# Mutations in a nanobody designed against a polysaccharide deacetylase

The target was a polysaccharide deacetylase from Thermobaculum terrenum.

Target sequence: MHSYKWFIALPAGIIIAHALPAVSRLGMGGLLFPVIRRVDSSDSVVLTFDDGPDVYTVKILDVLSRYDTKAVFFVVGEQVERHPNLLREVVAAGHEIGIHGYRHVSHLLRAPLTTIEDVRRCKVIIEDTTGVSPRYIRPPYGVFSLASWVESVRQGWMRVLWSRWGKDWMPEATPLQIAQNIGTPEAGDIILLHDSDRYSYPGAPLRTIEAIPIILQHIADKGMHTTLLCDLV

Starting nanobody, numbered sequentially along the chain: QVQLQESGGGLVQAGGSLRLSCVASGRSLDELFMVWFRQAPGKERKFVAAIVRGDTKYAESVKGRFTISRDNAKNTVHLQMNSLKPEDTAVYYCHSLELGGDGDYWGKGTQVTVSS

Predicted structure:
Amino acid sequence: MHSYKWFIALPAGIIIAHALPAVSRLGMGGLLFPVIRRVDSSDSVVLTFDDGPDVYTVKILDVLSRYDTKAVFFVVGEQVERHPNLLREVVAAGHEIGIHGYRHVSHLLRAPLTTIEDVRRCKVIIEDTTGVSPRYIRPPYGVFSLASWVESVRQGWMRVLWSRWGKDWMPEATPLQIAQNIGTPEAGDIILLHDSDRYSYPGAPLRTIEAIPIILQHIADKGMHTTLLCDLV
Amino acid sequence: QVQLQESGGGLVQAGGSLRLSCVASGRSLDELFMVWFRQAPGKERKFVAAIVRGDTKYAESVKGRFTISRDNAKNTVHLQMNSLKPEDTAVYYCHSLELGGDGDYWGKGTQVTVSS
Repeated sequence: MHSYKWFIALPAGIIIAHALPAVSRLGMGGLLFPVIRRVDSSDSVVLTFDDGPDVYTVKILDVLSRYDTKAVFFVVGEQVERHPNLLREVVAAGHEIGIHGYRHVSHLLRAPLTTIEDVRRCKVIIEDTTGVSPRYIRPPYGVFSLASWVESVRQGWMRVLWSRWGKDWMPEATPLQIAQNIGTPEAGDIILLHDSDRYSYPGAPLRTIEAIPIILQHIADKGMHTTLLCDLV
Repeated sequence: QVQLQESGGGLVQAGGSLRLSCVASGRSLDELFMVWFRQAPGKERKFVAAIVRGDTKYAESVKGRFTISRDNAKNTVHLQMNSLKPEDTAVYYCHSLELGGDGDYWGKGTQVTVSS
């Protein structure tokens, strides 16, 4: 509650600048603060998972392997600290890693310097754990502040959002409903799912696990396949 | 092909303890992602705890009071439930997902009743 009161007390110009990347993306502002919501492809989609690693990541990796599928995992630094061996397994299985912040807190609710330190800390723990330098960032809730947007430029991180999502964090969502929320994937889509329930309904990724084969079948039915961001960007 | 059998439910006073067991047959625990769910009367089935390869996860409502563990020699998963509360009253179900396969299995459940 009290962590965002500094927002309210700041001069209006500072508040507008802080939030500018988030609010500007709805109109012409996407030209000023570009993010990737889709990729340029004629036959592939990118499957992504936020908020991990977590116990559910074990079964997700199993399913992805059995379907010969690679994905991009946007990891939270706190979760990496709790499950470092799982992150090593994600990398060893050939998946990509992106930054989801050290803590899962909206960048709009944090001071600029705290935000910068947070995303840098996430980079460091990923590198220390896996030896891999992350190339992508997706902020919690998909919302950049000016500070996190500028830091991504400084670090050379691609800013990756999504074009379709399962809403798989919703209470009581069935695997079929998750697949229906995504709809019929189209070439170039970036699909958002979650492999942790730390910031959502307990047990939610169990339903995500069951939805993955359905989603992959829909992709295959369209003559498409999944691919990694490194292959497309 | 996997069968799950729960045991250890019963009536207990608030503040007490129970230990649930789920014996798996057909597959080794090393091949299974094991989950406990519970369902209170008139409520939806809710996640309680999970274990895979020694990694554990708990619902916030039970963290610190419940412990999930494995006994590989008996192919059994346990749920140690301490400091029980009336709100823990439910049918507890054992659930498993195959690793390396698509199998999804449920036990028949065991009743836990916590009296105030």

All structures and outcomes were computed rather than measured, with each effect judged by comparing predicted interfaces.

(1) G101S, in CDR3 of the nanobody, raised predicted affinity sharply and became the best design so far. Serine kept the backbone hydrogen bonds that glycine had made to target K59 and R66, and the neighboring binder residue D102 gained a hydrogen bond to target Y67. Serine is small but less flexible than glycine, so it may have steadied the loop against this target helix.

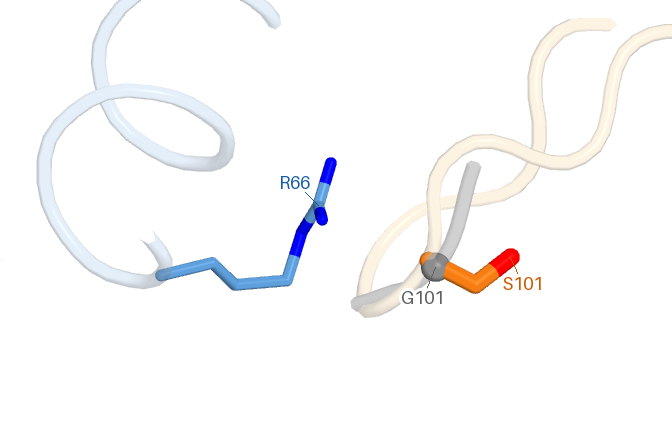
G101S near target R66, with the old side chain in gray, the new one in orange and target residues in blue. Each close-up shows one of several predicted models, with close polar atoms joined by dashes; the text follows the consensus of the predictions, so the two can differ.

(2) With D102N in CDR3, the modelled interaction became much weaker, and the mutation was dropped. Aspartate had formed a salt bridge with target R66 and a hydrogen bond to Y67. Asparagine hydrogen-bonded to both, but probably suffered from giving up the ionic pair without adding nonpolar contact in return.

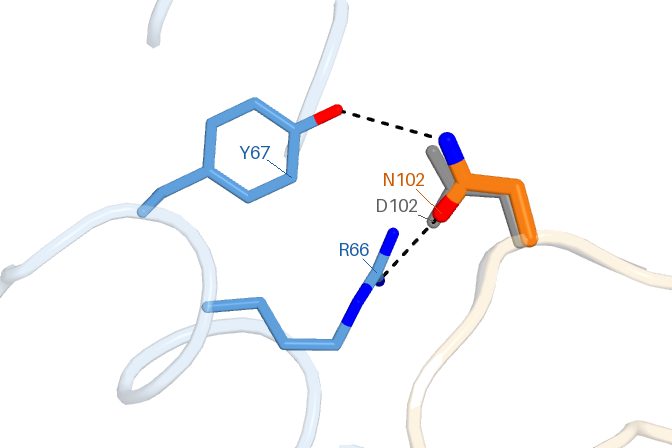
D102N with target R66 and Y67.

(3) L97Y in CDR3 left predicted affinity about the same and was not kept. Leucine had rested against target K59. Tyrosine held that contact, reached L206 and E210, and hydrogen-bonded to E210. Elsewhere, binder D55 met target H83 and binder K57 met target Y56. These added contacts brought no evident benefit.

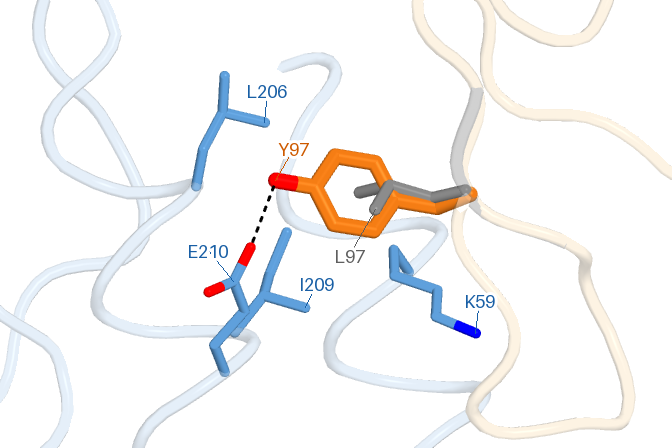
L97Y among target K59, L206, I209 and E210.

(4) The S101V variant was predicted to bind far more weakly, so serine stayed. Valine retained the backbone hydrogen bond to target K59, while the bond to R66 passed to binder G100. That small exchange hardly explained the loss, but a branched, nonpolar side chain may have suited this stretch of loop poorly.

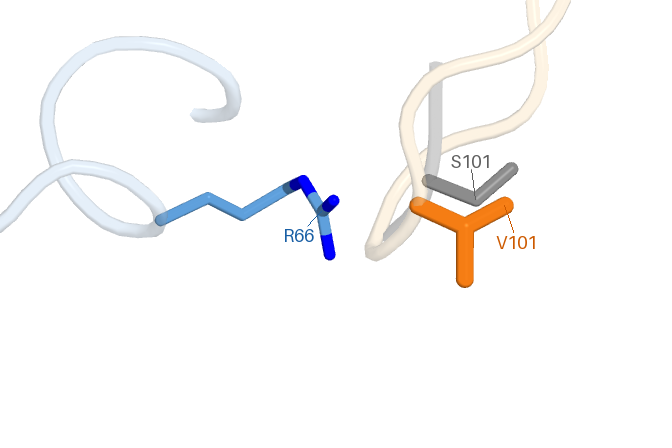
S101V beside target R66.

(5) Predicted affinity fell steeply with D104E in CDR3, which was discarded. Both acids lay near the like charge of target E210, and the only new contact was between binder D55 and target H83. The longer side chain may have worsened the repulsion, although the contacts did not show a cause.

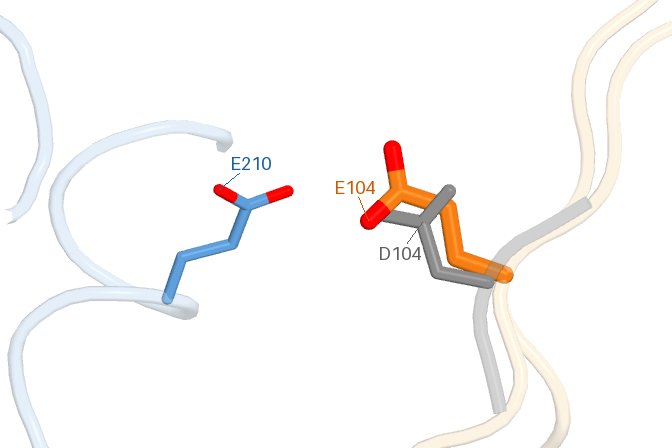
D104E near target E210.

(6) G100P in CDR3 greatly weakened the modelled interaction and was set aside. Glycine had made a backbone hydrogen bond to target D62, whereas proline made no stable contact. Binder E98 also lost its backbone bond to target K59, and binder L99 slipped off target V58, although a few new packing contacts appeared. Proline has no backbone NH and restricts the chain, so it probably distorted the loop.

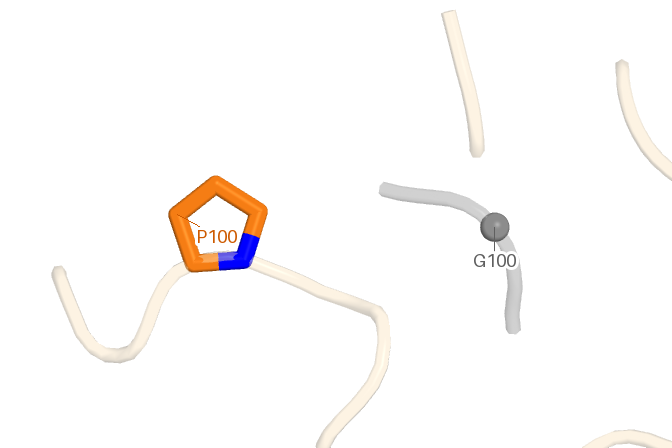
G100P, with the old binder superimposed on the new pose and no target residue near enough to draw.

(7) S101Y caused a large drop in predicted affinity, and serine was again retained. In place of the complex with backbone bonds to target K59 and R66, the prediction gave no reliable binding arrangement. Together with the valine result, this suggested little room for bulk at this position.

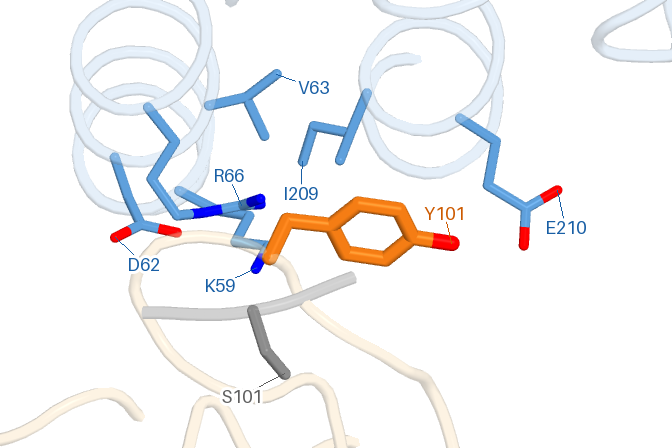
S101Y, superimposed on the earlier design's pose, with target K59, D62, V63, R66, I209 and E210.

(8) F33Y, in CDR1, was predicted to bind much more weakly and was not adopted. Phenylalanine had sat against target V55, Y56 and L206, but the tyrosine variant could not be placed with confidence. The added hydroxyl may have been too large or too polar for this mostly hydrophobic patch.

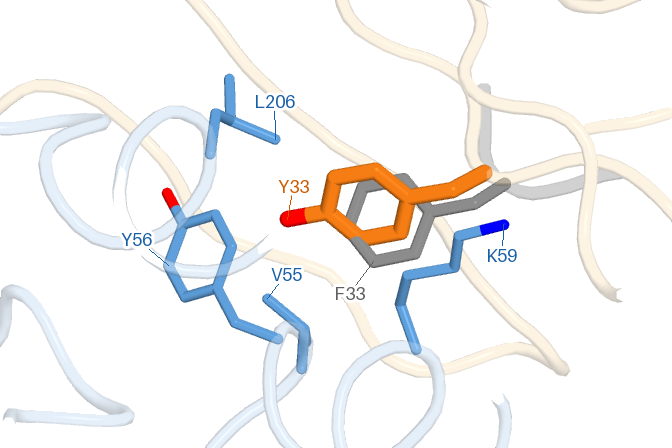
F33Y with target V55, Y56, K59 and L206.

(9) For F33Y/V52L, the modelled interaction was also far weaker than in the best design so far, and neither mutation was kept. Binder V52, in CDR2, had contacted target V55 and V58, next to the patch covered by F33. The variant's placement was uncertain. Because F33Y alone had done the same, the effect of V52L remained unknown, beyond its not rescuing the tyrosine.

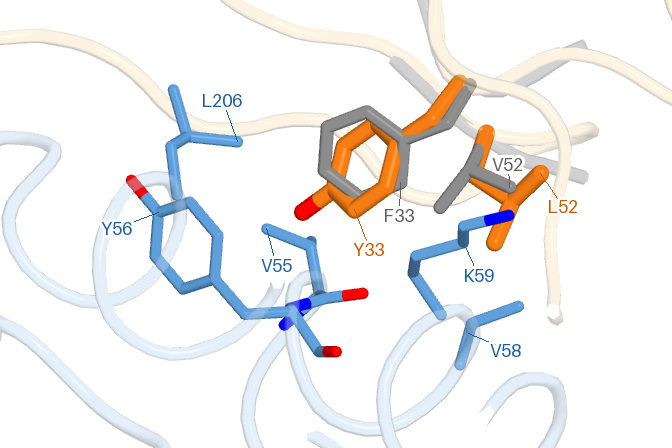
F33Y/V52L, superimposed on the earlier design's pose, with target V55, Y56, V58, K59 and L206.

(10) K57Y in CDR2 lowered predicted affinity greatly and was rejected. Lysine had lain against target D54 and V55 and formed salt bridges with the loop residues D54 and D197. No dependable complex emerged with tyrosine. Its rigid ring may have fitted poorly here, so the loss could not simply be assigned to the missing charge.

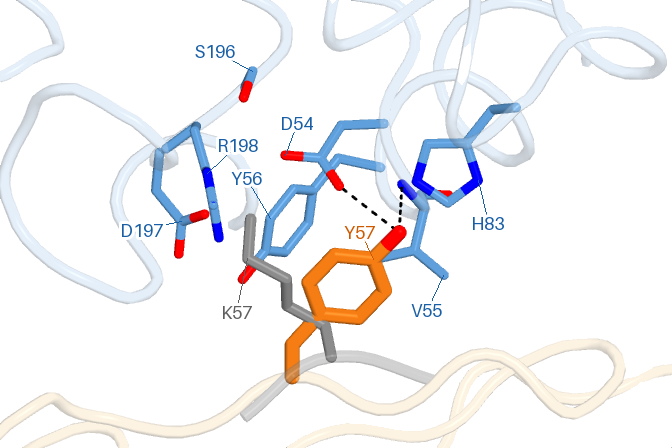
K57Y with target D54, V55, Y56, H83, S196, D197 and R198.

(11) K57D/D102W was predicted to bind more tightly and became the best design so far. Binder D57 gave up the lysine's salt bridges and sat near the like charges of target D54 and D197, but it packed against V55 and Y56 and hydrogen-bonded to Y56. Binder W102 exchanged polar bonds to target R66 and Y67 for nonpolar contact with V63 and P213. Binder D55 also settled against target H83 and L86, with a hydrogen bond to H83. The new contacts apparently outweighed the lost salt bridges, but neither mutation was tested alone, so neither could be given the credit.

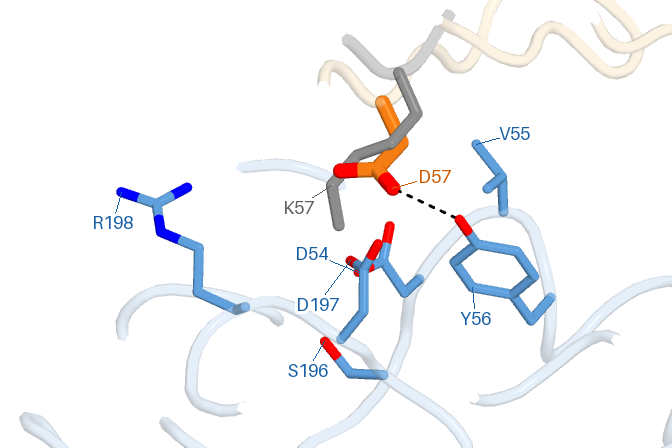
K57D with target D54, V55, Y56, S196, D197 and R198.

(12) The modelled interaction weakened severely with L99W in CDR3, and leucine was kept. Leucine had fitted against target V58 and K59, while the tryptophan variant had no well-defined position on the target. The broad ring was probably too large for this spot on the helix.

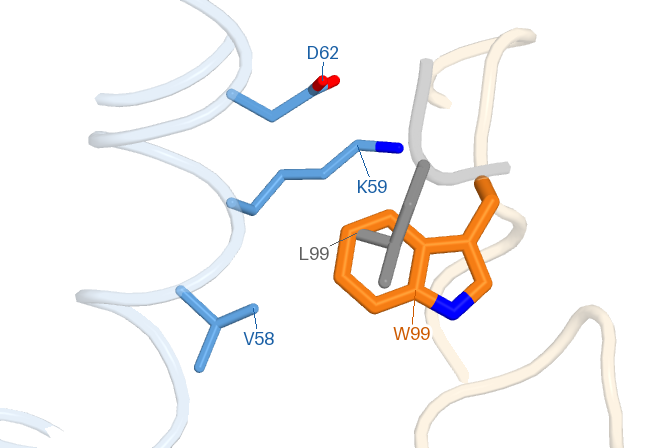
L99W with target V58, K59 and D62.

(13) L99M lowered predicted affinity, though less severely, and was also dropped. Methionine preserved the contacts with target V58 and K59 and extended to D62. Since no contact was lost, the cause was unclear, but compact leucine may have matched the surface better than a longer, more flexible chain.

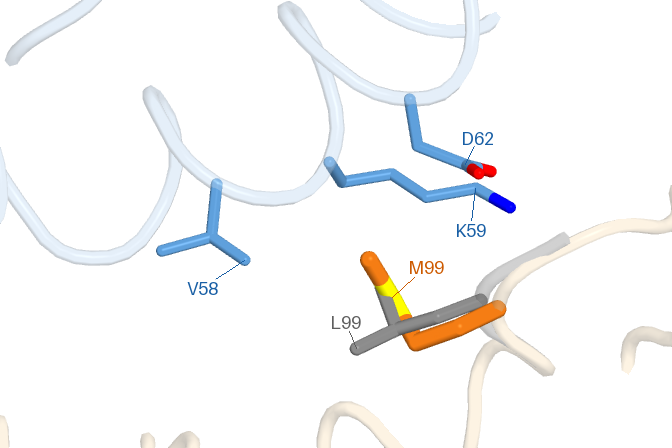
L99M with target V58, K59 and D62.

(14) The D55G variant, altered in CDR2, was predicted to bind more weakly and was not carried forward. Aspartate had hydrogen-bonded to target H83 and packed against H83 and L86. Glycine only grazed target V55, and binder D57 lost its own contact with that residue. The aspartate thus appeared to anchor this edge of the interface.

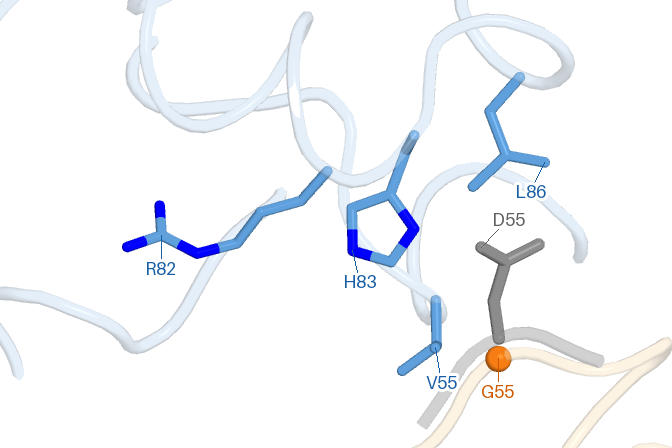
D55G with target V55, R82, H83 and L86.

(15) Predicted affinity rose with F33L, which became the best design so far. Leucine touched only target V55, where phenylalanine had also reached Y56 and L206. Binder D57 gained contact with target D54, and binder framework residue K63 came near the like charge of target R82. These changes did not readily explain the gain. Given the tyrosine result, a smaller nonpolar side chain may have relieved crowding.

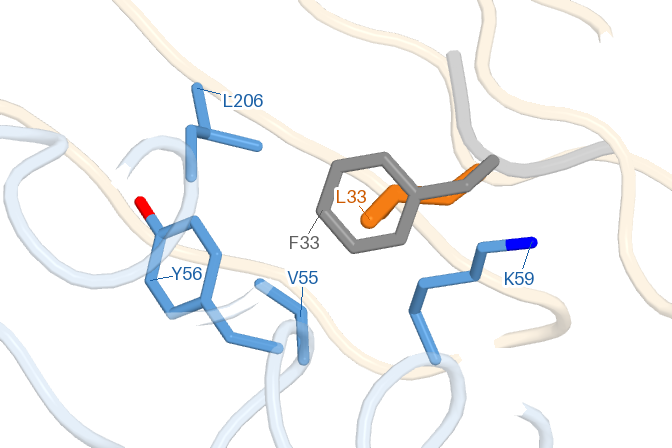
F33L with target V55, Y56, K59 and L206.

(16) V35S in CDR1 made the modelled interaction much weaker, so valine remained. Valine had packed against target L206, and with serine the nanobody could no longer be positioned reliably. A small polar group probably left this hydrophobic residue poorly covered.

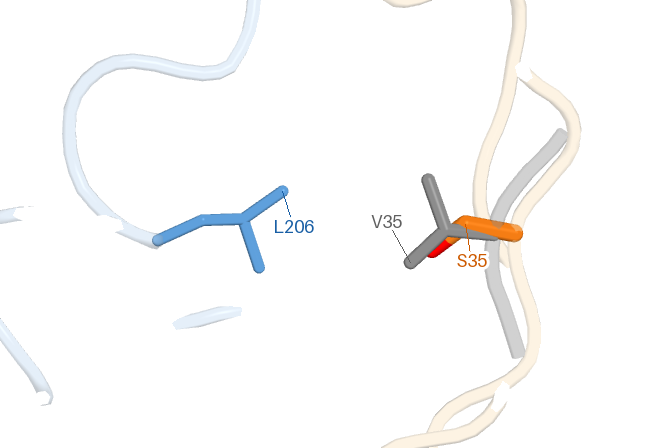
V35S, superimposed on the earlier design's pose, with target L206.

The best design overall was variant 15, carrying F33L/K57D/S101 in place of G101 and W102 in place of D102, or F33L/K57D/G101S/D102W in full. Its interface was modelled with confidence, and it was predicted to bind far more tightly than the starting nanobody.

Final sequence: QVQLQESGGGLVQAGGSLRLSCVASGRSLDELLMVWFRQAPGKERKFVAAIVRGDTDYAESVKGRFTISRDNAKNTVHLQMNSLKPEDTAVYYCHSLELGSWGDYWGKGTQVTVSS

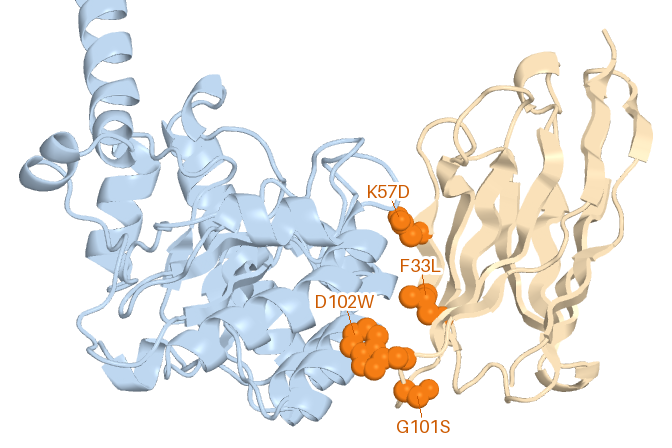
The final complex, with the target in pale blue, the binder in pale orange and side chains that differ from the start as orange spheres.

Overall, the predictions favored modestly sized nonpolar side chains over target V55, V58 and L206: leucine at binder positions 33 and 99, and valine at 35. Binder F37, F47 and V52 extended this cover, and binder R53 paired with target E89, though none of these was mutated alone. In CDR3, the predictions favored backbone hydrogen bonds to target K59, D62 and R66, with glycine at 100 and a small serine at 101. In CDR2, they favored aspartate at 55, against target H83. Aspartate at 57, bonded to target Y56, and tryptophan at 102, on target V63, R66 and P213, were supported only as a pair.

The predictions argued against tyrosine at binder positions 33, 57 and 101, valine at 101, tryptophan or methionine at 99, and proline at 100. They also disfavored serine at 35, glycine at 55, asparagine at 102 and a longer acid at 104, near target E210. Additional contacts did not by themselves raise predicted affinity, and side-chain fit appeared to matter more.